# Designing a nanobody against a DUF2703 protein

The target is a DUF2703 domain-containing protein from a Micrarchaeota archaeon.

Target sequence: MAKKINIEVRYVDRDTCSRCKKTGENTEKTYRKLKSELEKLGVGVSFKTRKLPLSKLKQSNSVFINGKDLGVLLKEDGGLSVGQSTCYGCSKIMQKPCVCRTYTHKGKRYRYITESMIKEAVMKILRDRIQKMKVQIKIPKKQGKRRA

Starting nanobody, numbered sequentially rather than by an antibody scheme: QVQLVESGGGSVQAGGSLRLSCAASGQTFITGRLGWFRQAPGKEREGVAALGLLAGKIYYADSVKGRFTVSLDNAKNTVYLQMNSLKPEDTALYYCAALVLDLLSESSVGLLDYWGQGTQVTVSA

Structure prediction before any mutation:
């Protein structure tokens, strides 16, 4: 039941905004690769996209995994920071100057989320899950002593 | 790379007990399943017991349920198989195996199997 990885791409527009289009493409590619392998381990993987109202433009060009922003997931130990740059697509849609998310990952700047970023975020979630499961596994009872 | 080293095999009379150990070491990314297989002479290798670390499940072959228990020592990174009420048909070479999710490849995500060398368990009538 709690053995799922839910991947959600969020965008305001992906027809005019090349960043959102590329993020969506990269995320779907990564989803298909992950689903193929993780289901063999009993982990369900889902993928969906969510079109945002213009009032939530700050969340555009983003990926959420199990409800958490990838930019937050990798901030501390994934070498990722979230920035902004001038965005023609969203400025045309908003009819005013606006900025869209950018990502700096391991010293390189991207206007979109890469497959590597998505894989690392999923890896972080899986490592945390394994650590929690290891803590819950008990040492076997001695023979002939248990349940008596 | 993952290295698996089994220990604890040996000979025992029917009704006895043994505890197998498998120490995992080396570079690993995500171990999704960790457990035990066995192969008797002239038979195909079969799964005995396993921990689905991501699924949070424990698996047992029907032939060993109630007699064998798989467990994990987090601090030692070691998986155990406690085998009680042993029968002659439990005689086999027992292998530790790990199914590892590998994300290092630029082009793929894949599952890799790692196997130990095996440890012999012999149960006499």

Every structure and effect on binding here is a computed best guess, not a measurement.

## Trial 1: L54H

The binder's L54, in CDR2, nestles against the target's L41, V43, L126 and I130. Would the nanobody bind better or worse after L54H?

Far worse, the prediction says. The variant cannot be placed on the target with any confidence. Those target residues form an oily patch, which probably suits leucine much more than a polar histidine ring. L54 stays.

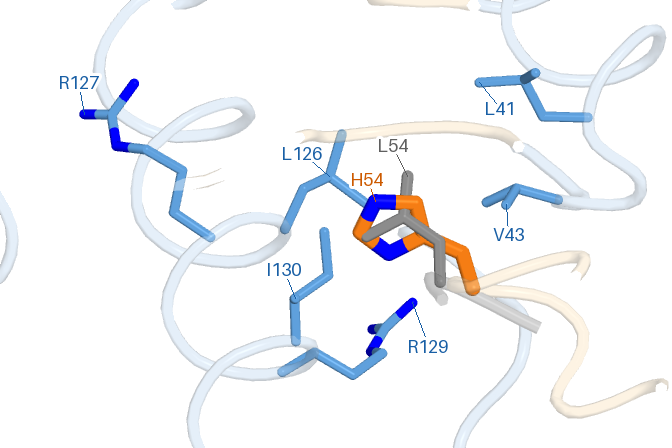
L54H, with the old side chain in gray, the new one in orange and the target's L41, V43, L126 and I130 in blue. Here and below, any dashes link polar atoms that lie close in one sampled model; the text goes by what most predictions agree on, which may be fewer bonds.

## Trial 2: S107T

In CDR3, S107 only grazes the target's K33. Which way does affinity move with S107T?

It is predicted to stay put. Threonine makes a backbone hydrogen bond to K33 and rests against the target's E115. Elsewhere, the binder's L101 gains target M123, while its V109 loses target E37. These changes may cancel, and the starting design remains the running best.

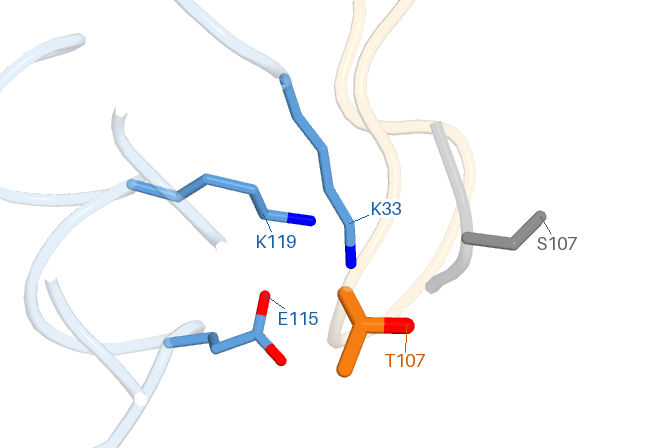
S107T near the target's K33, E115 and K119, with the old binder laid onto the new pose.

## Trial 3: S105W

S105, also in CDR3, makes a backbone hydrogen bond to the target's K119. Does binding get worse or better with S105W?

Worse, most likely, going by the prediction. Tryptophan hardly meets K119, and the hydrogen bond is gone. Its bulk may keep the loop's backbone from settling into place. The serine is kept.

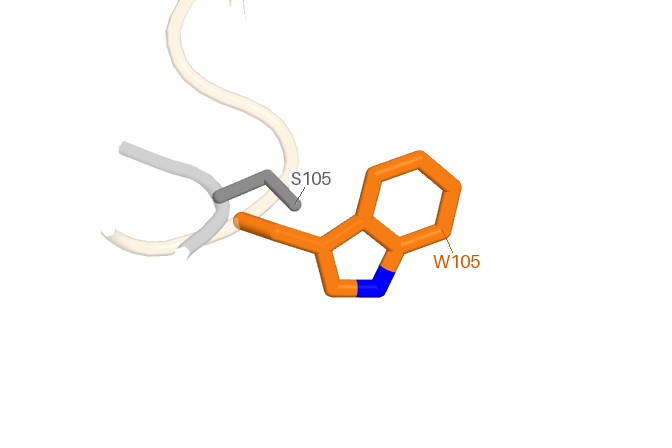
S105W, with no target residue close enough to be drawn.

## Trial 4: A55H

CDR2's A55 lies against the target's G42, in a loop. Would A55H make binding stronger or weaker?

Neither; predicted binding is similar. The pose shifts, and histidine brushes the target's M1, L41, G42 and M133. The larger side chain seems to be accommodated without finding a firm hold, and it is not carried forward.

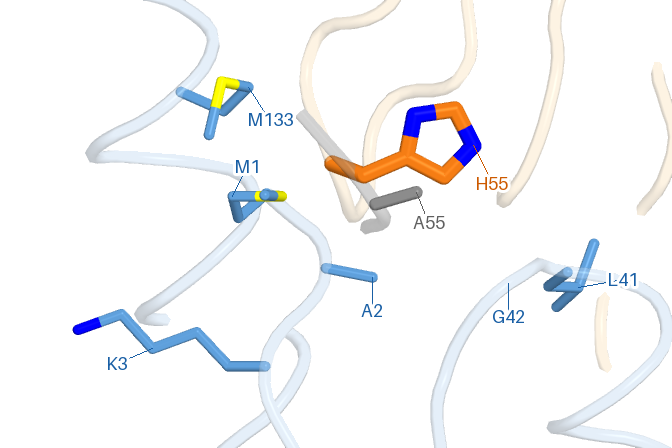
A55H among the target's M1, L41, G42 and M133.

## Trial 5: F29D

F29, in CDR1, makes only glancing contact with the target's R127. In which direction does F29D move affinity?

Upward, as modelled. Aspartate forms a salt bridge with R127. The pose also shifts, bringing the binder's L53 against target K134 and taking its A55 off target G42. The likely gain comes from trading an underused aromatic ring for a charge that complements arginine. This variant becomes the running best.

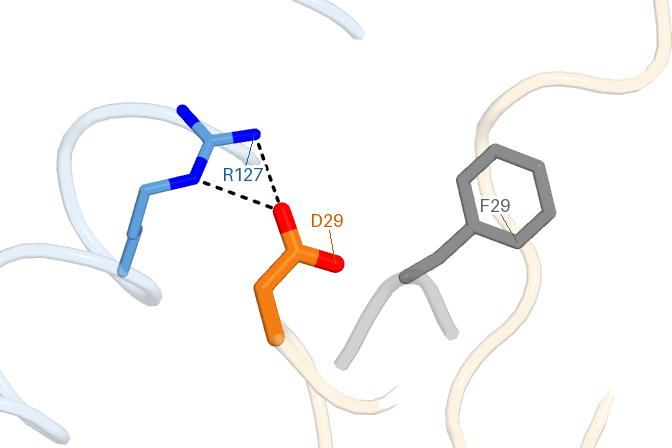
F29D beside the target's R127, with the old binder laid onto the new pose.

## Trial 6: D29Q+L54W+L99W+V109E

The binder's D29 pairs with target R127, and its L54 covers the oily patch and target R129. In CDR3, L99 leans on target L41, and V109 on target K33, L34, E37 and K119. Does binding get worse or better with D29Q+L54W+L99W+V109E?

Far worse, by the prediction. Q29, W99 and E109 find no lasting contact. W54 keeps the target's V43, L126 and R129, adding a backbone hydrogen bond to R129, but loses L41 and I130. The pose shifts, and despite new contacts from L104 and L111, the binder's S105, E106 and S108 lose their backbone hydrogen bonds to K119.

The missing salt bridge, crowding at position 54 and repulsion between E109 and target E37 are all plausible causes, but this trial cannot separate them. None of the substitutions is kept.

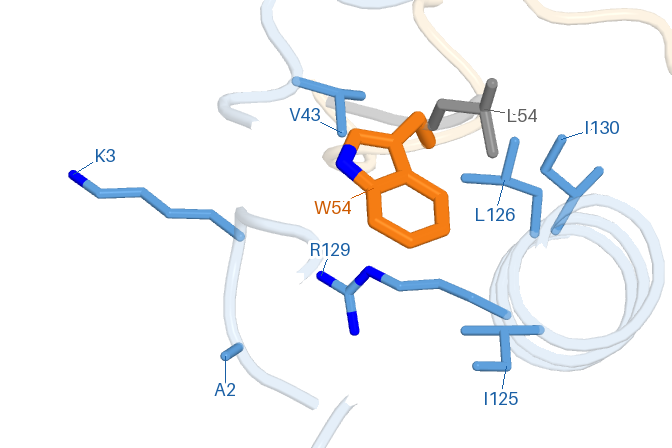
L54W with the target's V43, L126, R129 and I130.

## Trial 7: L99W

In the running best, the binder's L99 still rests on the target's L41. Would it bind better or worse after L99W alone?

Neither; binding is expected to be similar, although tryptophan only skims L41. That contact appears dispensable, and L99W by itself is unlikely to explain the previous trial. The leucine stays.

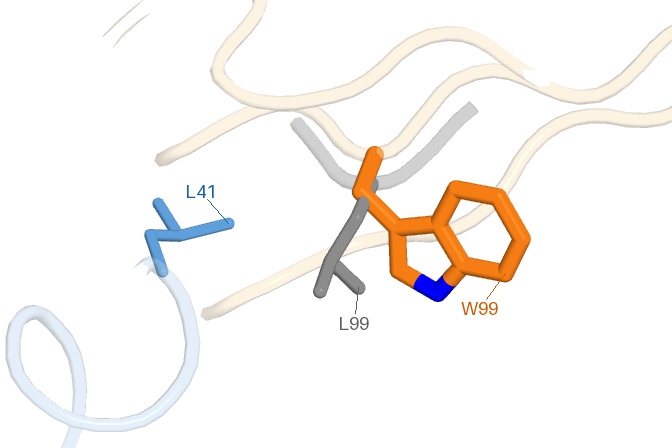
L99W next to the target's L41.

## Trial 8: L101F

CDR3's L101 sits against the target's L38. Where does affinity go with L101F?

Essentially nowhere, as computed. Phenylalanine reaches the target's L38, L41, M123 and L126, and the binder's R33 picks up L41. However, the binder's I30 loses M123, and its E106 loses a backbone hydrogen bond to target K119. The ring may simply redistribute contacts, and it is not adopted.

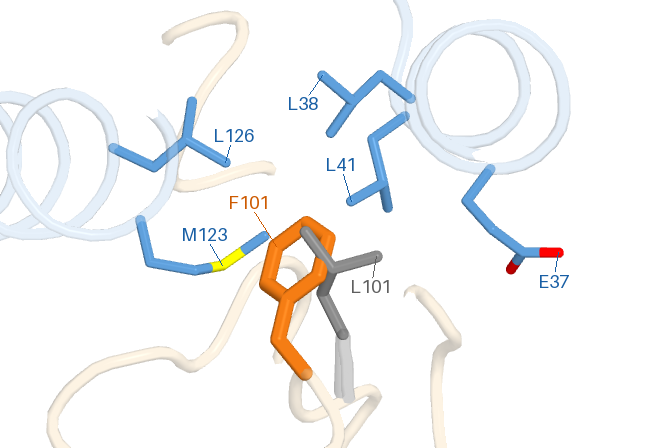
L101F amid the target's L38, L41, M123 and L126.

## Trial 9: S108Y

S108, in CDR3, has a backbone hydrogen bond to the target's K119. Is binding worse or better with S108Y?

Most likely neither, according to the prediction. Tyrosine keeps the same bond, suggesting that the backbone does the work here and the side chain matters little. The running best is unchanged.

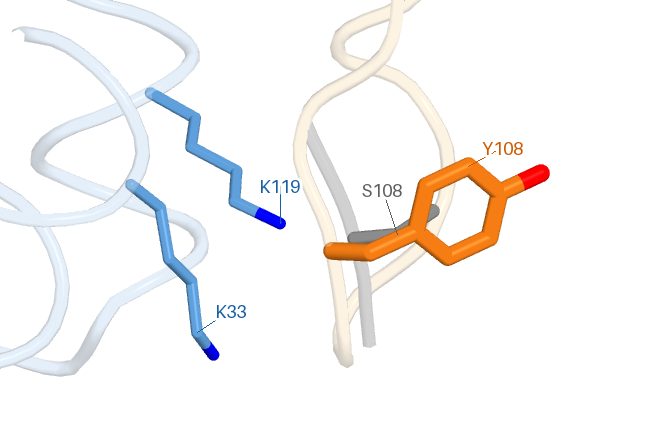
S108Y near the target's K33 and K119.

## Trial 10: L53F

CDR2's L53 lies on I130 and K134, a turn apart on a target helix. Would the nanobody bind better or worse after L53F?

Better, the prediction indicates. Phenylalanine keeps both partners, and its broad ring may cover isoleucine and lysine's hydrocarbon stem more fully. The binder's L54 also gains a backbone hydrogen bond to target R129 and its L104 meets target E120, while its I30 slips off target M123. L53F joins F29D in the running best.

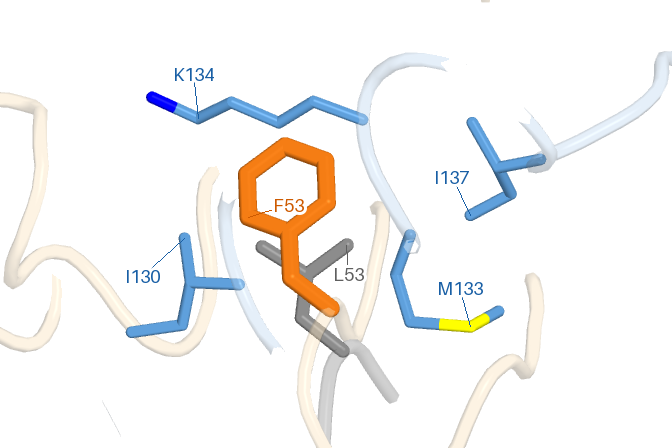
L53F with the target's I130, M133, K134 and I137.

## Trial 11: I30L

I30, in CDR1, now has only faint contact with the target's M123, R127 and I130. Which way does I30L move affinity?

Predicted affinity holds level. Leucine settles against R127, while the binder's F53 gains target M133, its L101 gains target L41 and its L111 makes a backbone hydrogen bond to target E37. The binder's L104 loses target E120. The contacts do not explain why these gains bring no benefit, and I30 remains in the running best.

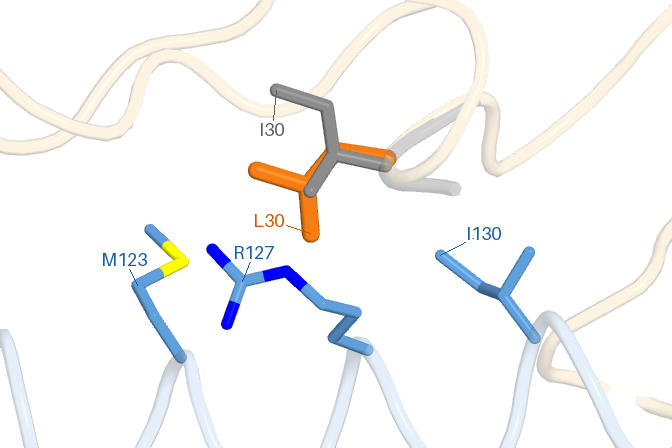
I30L beside the target's M123, R127 and I130.

## Trial 12: D29E+I30L+S108G+G110K

The binder's D29 lies against target R127 in a salt bridge, while I30 sits loosely by target M123, R127 and I130. In CDR3, S108 now just brushes target K119, as G110 does target E37. Does binding get worse or better with D29E+I30L+S108G+G110K?

Better, most likely, as modelled. E29 preserves the salt bridge, L30 fits against the target's M123, L126 and R127, and G108 makes a backbone hydrogen bond to K119, as does the binder's L103. K110 scarcely reaches E37. The binder's L101 trades target M123 and L126 for L38 and L41, and its T28 loses a backbone hydrogen bond to target K134.

A longer acid and a more flexible CDR3 may help both loops settle. Still, I30L alone makes little difference and the others are not tried singly, so the credit belongs to the set. All four enter the running best.

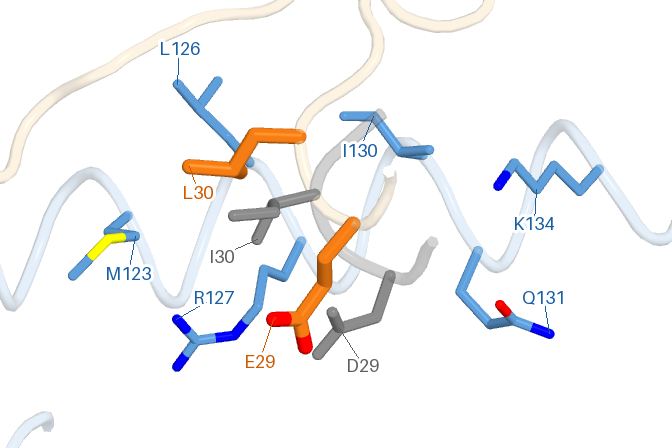
D29E+I30L with the target's M123, L126, R127 and I130.

## Trial 13: T31E

CDR1's T31 lightly touches the target's I130. Would T31E strengthen or weaken binding?

It is predicted to weaken it greatly, and no reliable pose emerges. Glutamate may force a charge against a nonpolar surface or disturb the loop, though threonine's slight contact does not explain so large an effect. T31 stays.

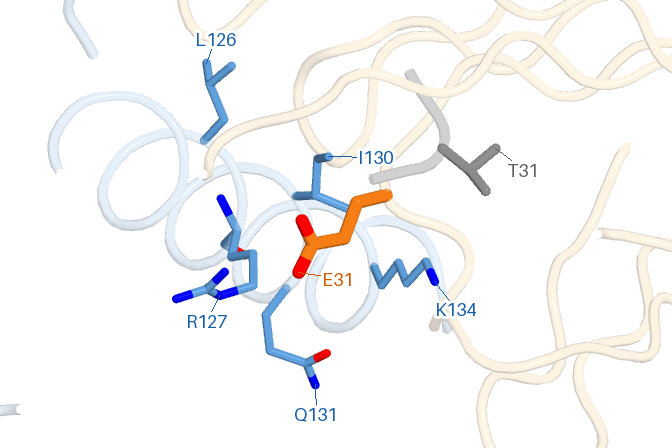
T31E laid onto the earlier design's pose, near the target's R127, I130, Q131 and K134.

## Trial 14: S105A

The binder's S105 makes its backbone hydrogen bond to the target's K119. In which direction does affinity move with S105A?

Neither up nor down, by the prediction. Alanine keeps the bond, so the serine hydroxyl seems unnecessary. Taken with S105W, this suggests that small size is what counts. The running best keeps its serine.

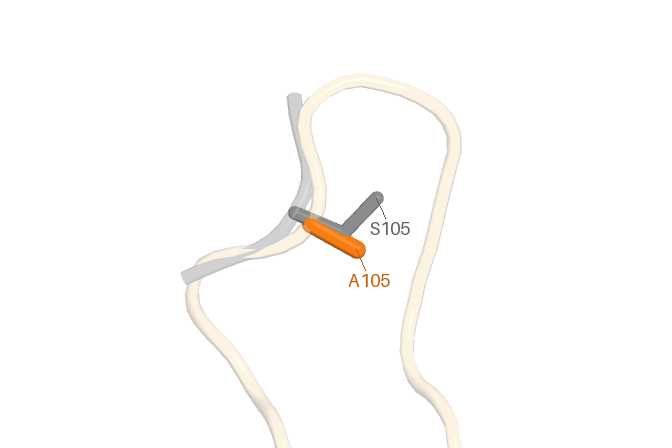
S105A, with no target residue near enough to appear.

## Trial 15: L99A

CDR3's L99 rests against the target's L41. Does binding get worse or better with L99A?

Most likely neither, as computed. Alanine hardly reaches L41, but the binder's R33 now contacts it, perhaps compensating. The binder's L111 gains a backbone hydrogen bond to target E37 as its L103 loses one to target K119. The substitution is not kept.

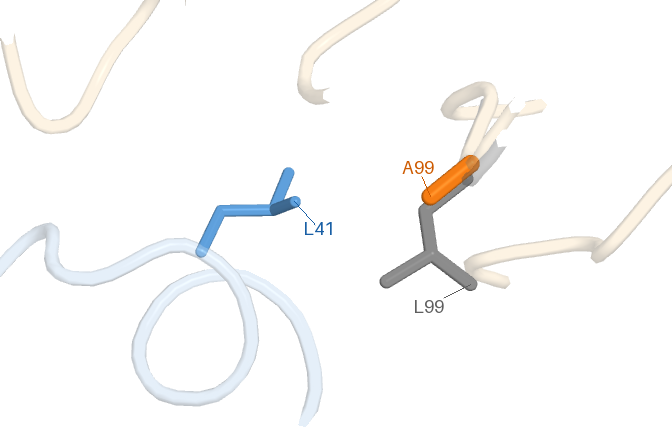
L99A beside the target's L41.

## The resulting design: F29E+I30L+L53F+S108G+G110K

The overall best comes from trial 12. It is predicted to bind far better than the starting nanobody, with a confidently modelled interface.

Final sequence: QVQLVESGGGSVQAGGSLRLSCAASGQTELTGRLGWFRQAPGKEREGVAALGFLAGKIYYADSVKGRFTVSLDNAKNTVYLQMNSLKPEDTALYYCAALVLDLLSESGVKLLDYWGQGTQVTVSA

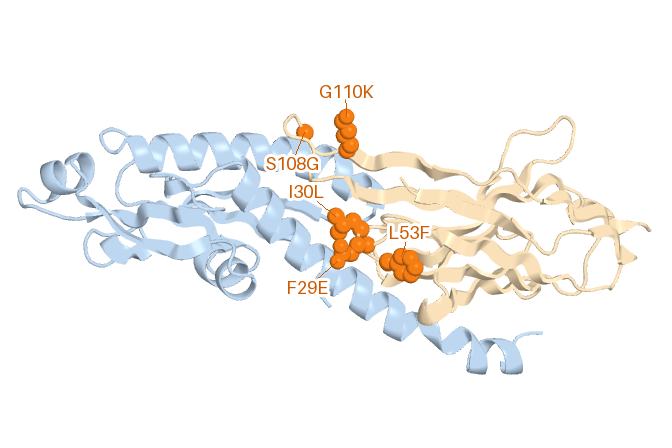
The final complex, with the target in pale blue, the binder in pale orange and side chains that differ from the start as orange spheres.

## What this target wants

The predictions favor hydrophobic side chains spread across the target's helices. In CDR2, that means leucine at 54 against target L41, V43, L126 and I130, and phenylalanine at 53 along target I130, M133, K134 and I137. In CDR1, they favor an acid at 29 to pair with target R127. Leucine at 30 fits beside it, though it appears in an improvement only alongside other substitutions.

CDR3 adds nonpolar contacts through L101, L103, L104, V109 and L111, and holds the target's K119 through backbone hydrogen bonds from positions 103, 105 and 108. Position 105 does best with a small residue, whereas 99 accepts both alanine and tryptophan.

The predictions argue against polar histidine at 54, glutamate at 31, bulky tryptophan at 105 and the combination D29Q+L54W+L99W+V109E. Nor do they reward size for its own sake: larger side chains at 55, 99, 101 and 108 leave expected binding about where it is.